Mutating an antibody Fv against a molybdopterin synthase sulfur carrier subunit

Our target was the molybdopterin synthase sulfur carrier subunit from a Planctomycetota bacterium: MKVKIRYCGQLKQAAGCPVEEVEPDSGLSAQELIASVAASHGEPLSGYLLDASGGLRATVLAFVNEEQVDWETAKPLGDGDELVFMSAIAGG

Our starting design was this antibody Fv: VH: EVQLVQSGAEVKKPGSSVKVSCKASGYTSGYYEIHWVRQAPGQSLEWIGYILMNLGITDYNQKFKNRATLTVDNPTNTAYMELSSLRSEDTAFYYCVNNLDDHSYWGQGTLVTVSS VL: DIQLTQSPSTLSASVGDRVTITCRASESVSIYGVDLLTWFQQKPGKAPKLLMYAASNLASGVPSRFSGSGSGTEFTLTISSLQPDDFATYYCQQAVDDPWSFGQGTKVEVK

The site had two sides. VH met the target's helical residues Gln10, Pro44 and Tyr48 and the loop residues Glu43, Arg57 and Ala58. VL covered the target's strand residues Phe63, Val84 and Met86, and both chains touched its tail, Ala88 to Gly92.

Numbering runs sequentially along each chain, and only binder residues carry a VH or VL label. Every structure and binding outcome here was computed, and nothing was measured. Each step mutated the best design so far, the baseline.

Step 1. Our calculations indicated that glycine in place of VH Asp101, with histidine in place of VL Ala95, was neutral toward complex formation. The histidine hydrogen-bonded to the target backbone at Ser87 and Ala90, but the alanine's backbone bond to Gly92 disappeared, as did the aspartate's packing on Ala58. Gains and losses may have cancelled, and we kept the starting design.

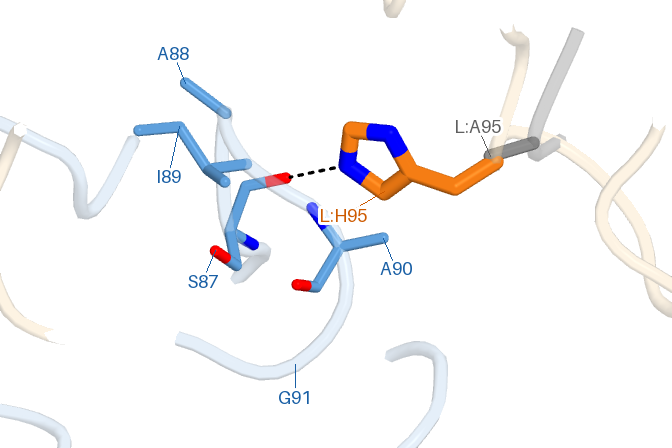
Histidine in place of VL Ala95 beside target Ser87 to Gly91, with the old side chain gray, the new one orange and target residues blue. These views use one predicted model apiece and draw its polar contacts as dashes; some don't hold up in repeat predictions, and the text doesn't count them.

Step 2. With phenylalanine in place of both VH Tyr31 and VH Glu33, predicted recognition of the target was far better. The pose shifted. VH Phe31 gave up a hydrogen bond to target Glu43 but still packed there and on Pro44. Where the glutamate had reached only Gln10, VH Phe33 lay against Gln10, Gln13, Ala14 and Tyr48, its backbone bonding to Tyr48. A broad ring plausibly suited this helical surface, though neither mutation was tested alone. This became the baseline.

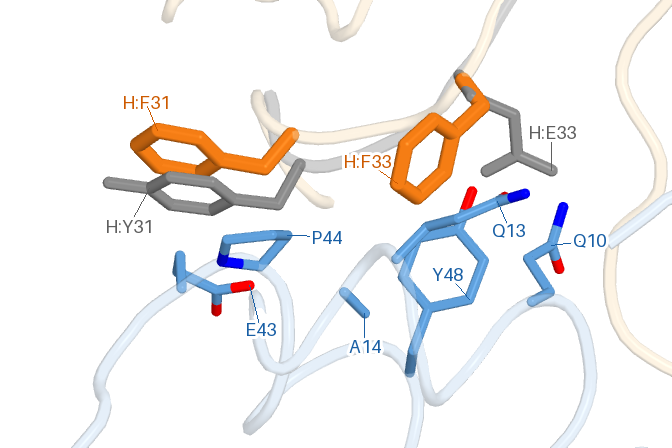
Phenylalanines in place of VH Tyr31 and VH Glu33 near target Gln10, Gln13, Ala14, Glu43, Pro44 and Tyr48, with the old binder laid onto the new pose.

Step 3. Proline in place of VH Leu52, with glutamine in place of VH Asp101, hurt predicted binding badly. In CDR-H2, the leucine's contact with target Pro44 gave way to one with Gln13. In CDR-H3, the salt bridge the aspartate had by now formed with Arg57 vanished. Proline may have distorted its loop, but we could not separate the two effects. The baseline stayed.

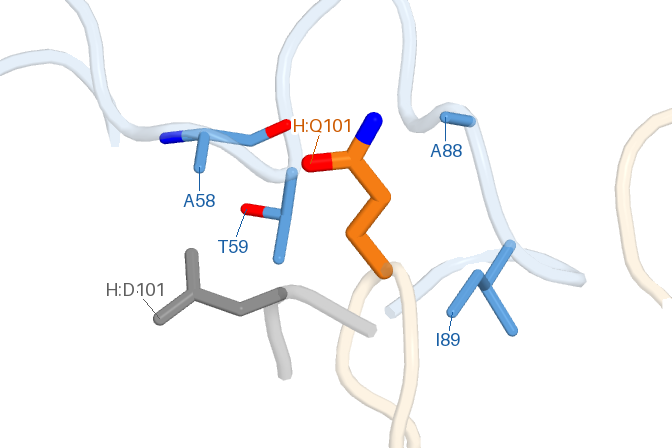
Glutamine in place of VH Asp101 near target Ala58, Thr59 and Ile89, with the old binder laid onto the new pose.

Step 4. When it came to leucine in place of VH Tyr32 and valine in place of VH Asn99, predicted binding got better. The leucine only grazed target Tyr48, on which the tyrosine had rested. The valine exchanged a hydrogen bond to the Ala90 backbone for packing on Ile89, a reasonable match of two branched, nonpolar side chains. We carried both forward.

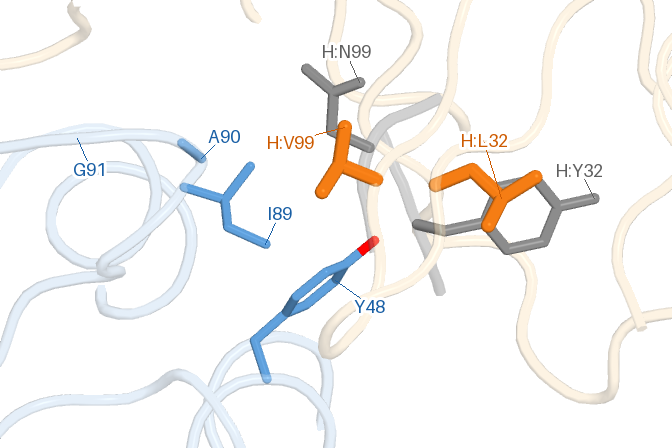
Valine in place of VH Asn99 and leucine in place of VH Tyr32, with target Tyr48 and Ile89 to Gly91.

Step 5. Glycine in place of VH Asn54, serine in place of VH Asn98 and serine in place of VL Ala95 likely made a tighter binder, going by the predictions. Neither new VH residue held a steady target contact. VL Ser95 kept the backbone bond to Gly92 and added hydrogen bonds to the Ala88 and Ile89 backbone. A small hydroxyl seemed suited to that exposed main chain, although the credit belonged to the trio, which entered the baseline.

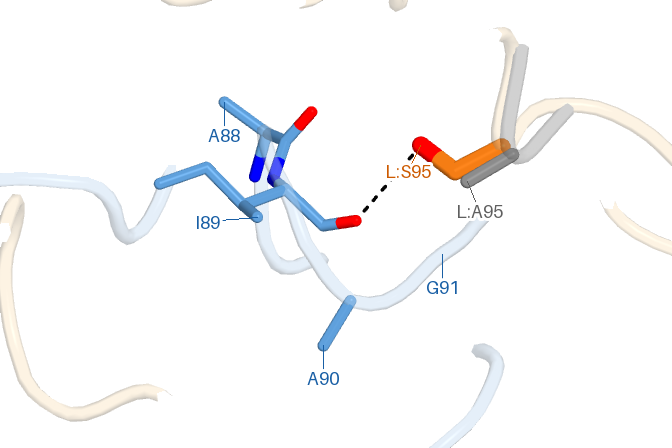
Serine in place of VL Ala95 beside target Ala88 to Gly91.

Step 6. Our calculations indicated that arginine in place of VH Phe31, with serines in place of VH Asp101 and VH Asp102, strongly disfavored complex formation. The arginine still packed on target Glu43 and Pro44, but VH Ser101 lost the aspartate's hold on Arg57 and Ala58. Removing two acids while adding a base may have been too large a charge shift near Arg57. We kept none of them.

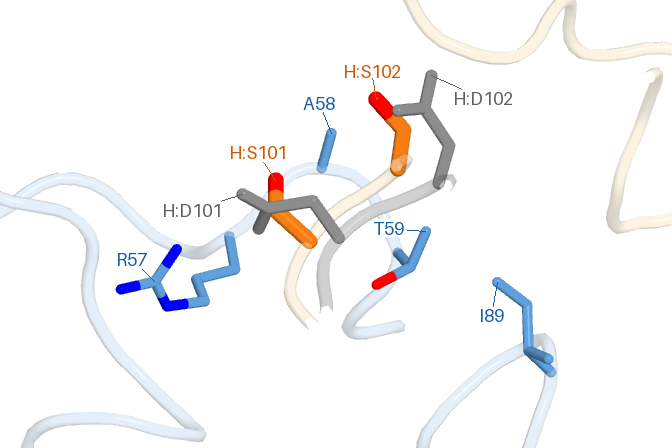
Serines in place of VH Asp101 and VH Asp102 near target Arg57 to Thr59 and Ile89.

Step 7. In the variant with phenylalanine in place of VH Leu32 and arginine in place of VH Phe33, predicted recognition was far poorer. No reliable pose emerged, so we could not read the new contacts. Putting a charge where the ring had covered target Ala14 and Tyr48 was one plausible cause. The baseline held.

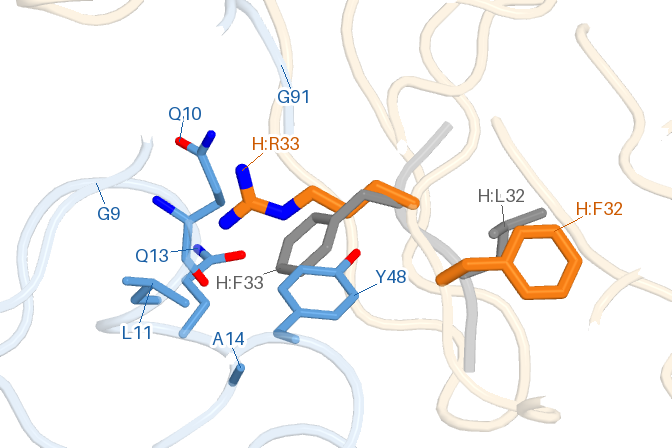
Arginine in place of VH Phe33 and phenylalanine in place of VH Leu32, with target Gln10, Gln13, Ala14 and Tyr48.

Step 8. Serine in place of VL Tyr53, with threonine in place of VL Val96, sharply hurt predicted binding. The framework tyrosine had spanned target Thr59 and Ile89, whereas serine reached only Ile89. The threonine, like the valine, merely brushed Gly92. The missing ring seemed the likelier explanation, and we dropped both mutations.

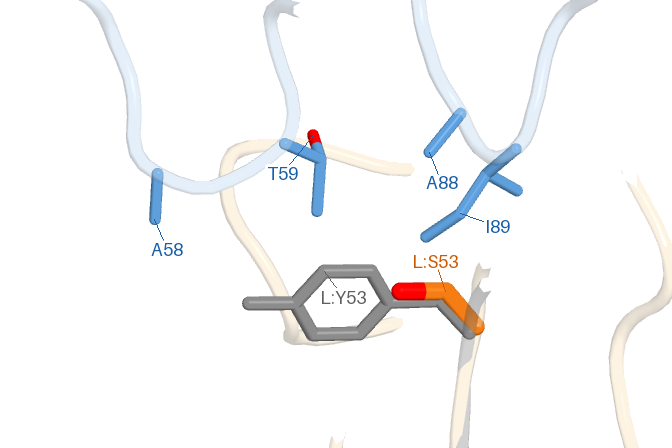
Serine in place of VL Tyr53 near target Thr59 and Ile89.

Step 9. As for methionine in place of VH Leu32 and leucine in place of VH Asp102, predicted binding got worse. The methionine stayed on the fringe of target Tyr48. VH Leu102 gained packing on Ala58 and Thr59, but VH Asp101 let go of Ala58 and VH Leu100 left Tyr48. The new contact may have come at its neighbors' expense. The baseline was unchanged.

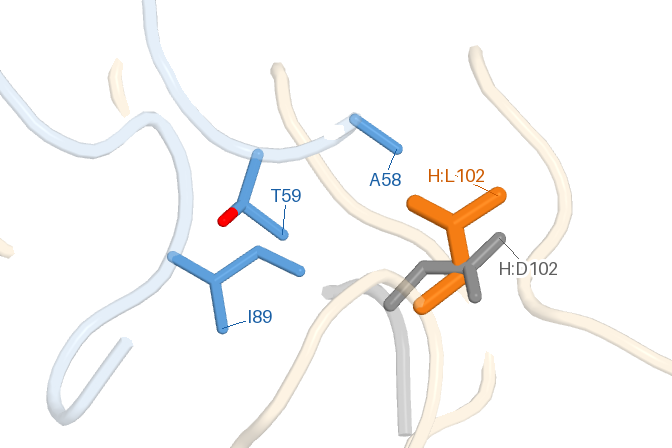
Leucine in place of VH Asp102 near target Ala58, Thr59 and Ile89.

Step 10. Lysine in place of VH Phe31 and glutamine in place of VH Asp101 left the binder, in our models, neither tighter nor looser. The lysine retained the packing on target Glu43 and Pro44. The glutamine leaned on Arg57 without a salt bridge, while VH Tyr27 gained a hydrogen bond to Glu43. The bridge thus looked dispensable here, which cast more suspicion on the proline of step 3. We kept the baseline.

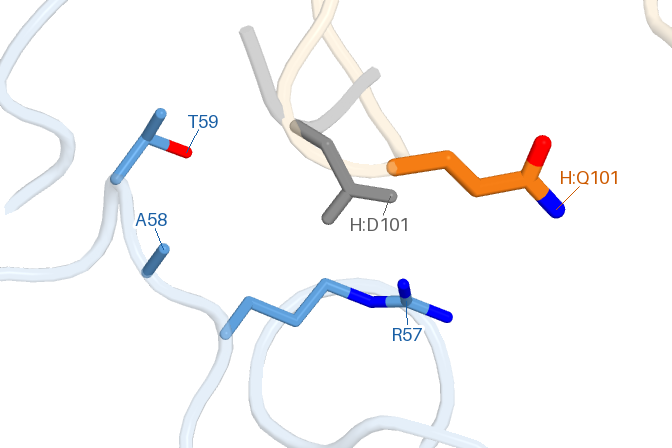
Glutamine in place of VH Asp101 beside target Arg57 to Thr59.

Step 11. Our calculations indicated that tyrosine in place of VH Phe31, with proline in place of VH Phe33, greatly disfavored complex formation. The tyrosine packed as the phenylalanine had. The proline touched target Gln10 and Tyr48 but missed Gln13 and Ala14. It also lost the backbone bond to Tyr48, perhaps because proline has no amide hydrogen to donate. Neither was retained.

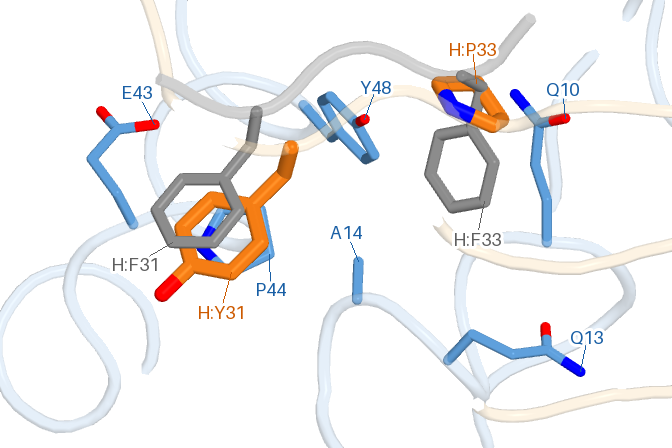
Proline in place of VH Phe33 and tyrosine in place of VH Phe31, with target Gln10, Gln13, Ala14, Glu43, Pro44 and Tyr48.

Step 12. With glutamine in place of VH Phe33 and histidine in place of VL Ser95, predicted recognition was much poorer. Like proline, the glutamine lost target Gln13, Ala14 and the bond to Tyr48. The histidine traded the serine's hydrogen bonds for one to the Ser87 backbone and packing on Ile89 and Ala90. Histidine had been tolerated in step 1, so we chiefly suspected the lost phenylalanine. The baseline stood.

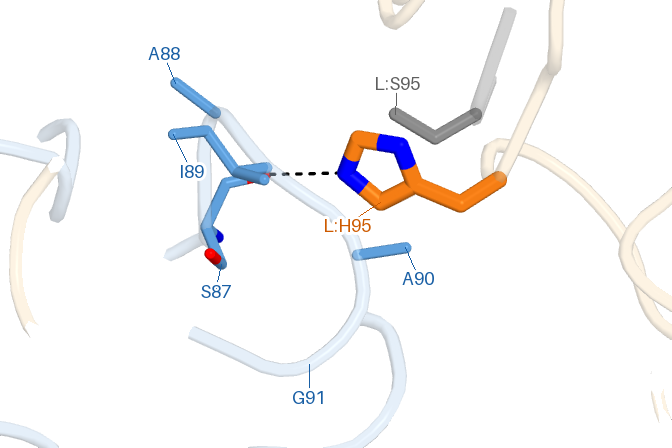
Histidine in place of VL Ser95 beside target Ser87 to Gly91.

Step 13. Valine in place of VH Ile57, with tryptophan in place of VL Asp98, helped predicted binding. The valine preserved the contact with target Gln13, to which VH Tyr50 now hydrogen-bonded. The aspartate had made no lasting contact, whereas the tryptophan lay on Gly9 and Ala90, small residues that plausibly left room for a flat ring. VL Trp100 also regained a bond to the Ala90 backbone. The pair joined the baseline.

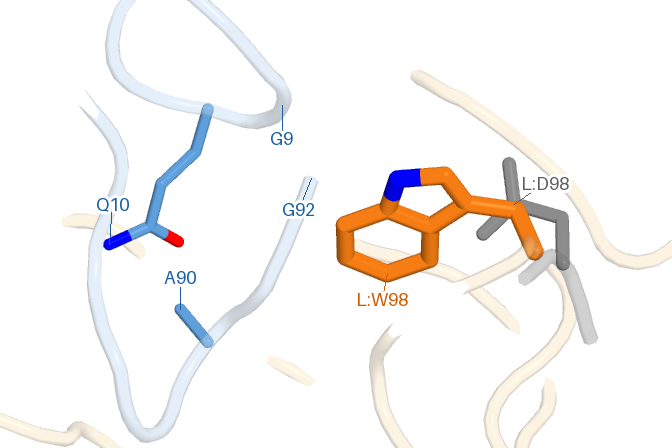
Tryptophan in place of VL Asp98 near target Gly9, Gln10, Ala90 and Gly92.

Step 14. When it came to phenylalanine in place of VH Leu32, isoleucine in place of VH Val57 and asparagine in place of VH Ser98, predicted binding got worse. All three new side chains were marginal to the interface, but VH Phe33 lost target Ala14 and VH Leu100 lost Tyr48. The added bulk may have nudged the loops. We discarded all three.

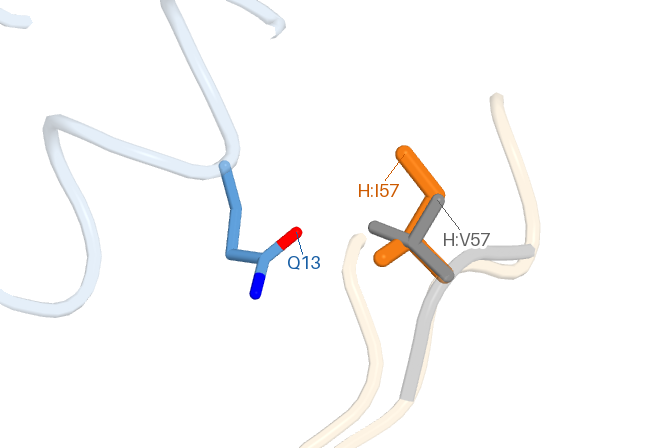
Isoleucine in place of VH Val57 beside target Gln13.

Step 15. Tyrosine in place of VH Phe31 and leucine in place of VL Val96 were predicted to leave binding about as tight as before. The tyrosine kept target Glu43 and Pro44, and the leucine still hardly reached Gly92, although VL Tyr32 lost Val84 and Met86. This tolerance for tyrosine pointed to VH position 33 as the main actor in steps 2 and 11. The baseline remained.

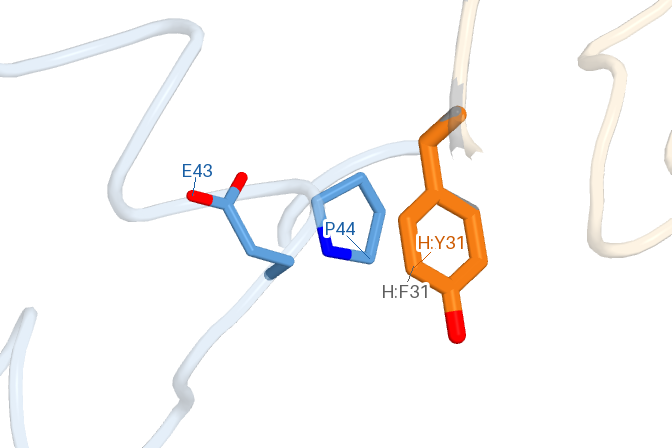
Tyrosine in place of VH Phe31 beside target Glu43 and Pro44.

Step 16. Our calculations indicated that glutamine in place of VH Phe31, histidine in place of VH Leu52 and asparagine in place of VL Leu36 strongly disfavored complex formation. The glutamine lost target Pro44, which the histidine picked up. The asparagine only skimmed the tail, where the leucine had packed on Ala88 and Gly91, and CDR-H2 contacts with Gln13 fell away. Lost nonpolar packing was a plausible cause, and we retained none of the three.

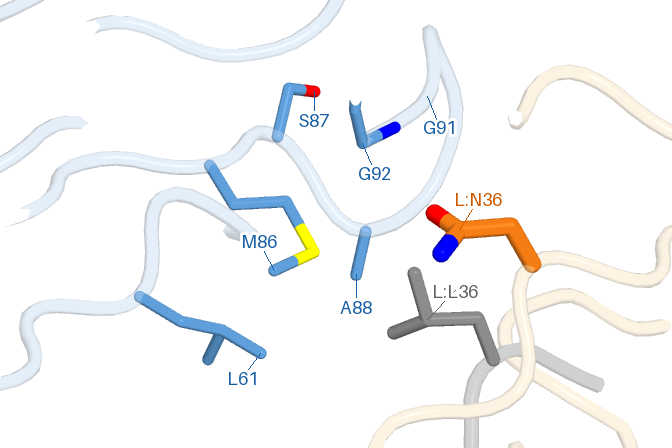
Asparagine in place of VL Leu36 near target Leu61, Met86, Ala88 and Gly91.

Step 17. With arginine in place of VL Tyr32 and asparagine in place of VL Tyr53, predicted recognition was poorer. The arginine formed a salt bridge with target Glu66, but lost Met86 and sat near the like charge of Arg6. The asparagine, like the earlier serine, kept Ile89 and lost Thr59. The new bridge apparently did not repay the loss of two rings, so the baseline stayed.

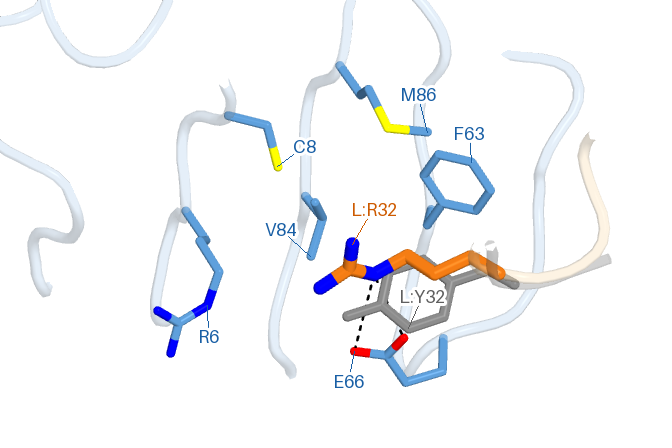
Arginine in place of VL Tyr32 among target Arg6, Phe63, Glu66, Val84 and Met86.

The best design overall was that of step 13, which also carried the mutations of steps 2, 4 and 5. It had a confidently modelled interface and was predicted to bind far better than the start.

Its sequence was: VH: EVQLVQSGAEVKKPGSSVKVSCKASGYTSGFLFIHWVRQAPGQSLEWIGYILMGLGVTDYNQKFKNRATLTVDNPTNTAYMELSSLRSEDTAFYYCVSVLDDHSYWGQGTLVTVSS VL: DIQLTQSPSTLSASVGDRVTITCRASESVSIYGVDLLTWFQQKPGKAPKLLMYAASNLASGVPSRFSGSGSGTEFTLTISSLQPDDFATYYCQQSVDWPWSFGQGTKVEVK

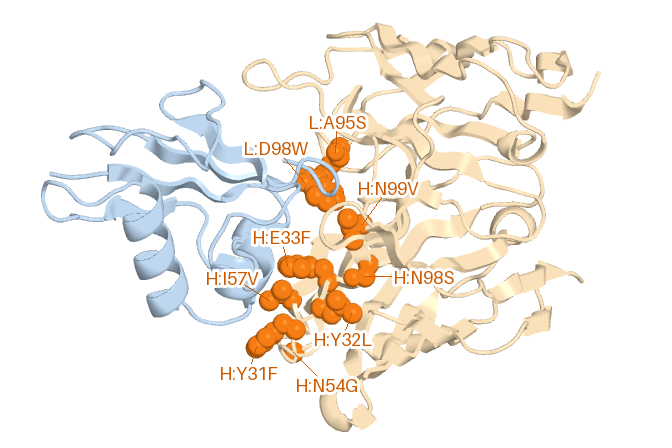
The whole final complex, with the target pale blue, the binder pale orange and side chains that differ from the start as orange spheres.

So what did this target want? Because mutations came in groups, our reading of each position was an inference. Most consistently, the predictions favored phenylalanine at VH 33, against target Gln10, Gln13, Ala14 and Tyr48. Around the target's tail, they favored nonpolar packing from VH Val99, VL Leu36, VL Tyr53 and VL Trp98, with VL Ser95 and VL Trp100 hydrogen-bonding to its backbone. VL Tyr32 covered the strand surface at Phe63, Val84 and Met86.

VH 31 was more forgiving, with tyrosine and lysine each appearing in a neutral variant. VH Asp101 paired with target Arg57, but that bridge did not appear essential. The predictions argued against arginine, glutamine or proline at VH 33, proline at VH 52, larger residues than leucine at VH 32, removing both CDR-H3 aspartates, and polar replacements for VL Tyr32, VL Leu36 or VL Tyr53.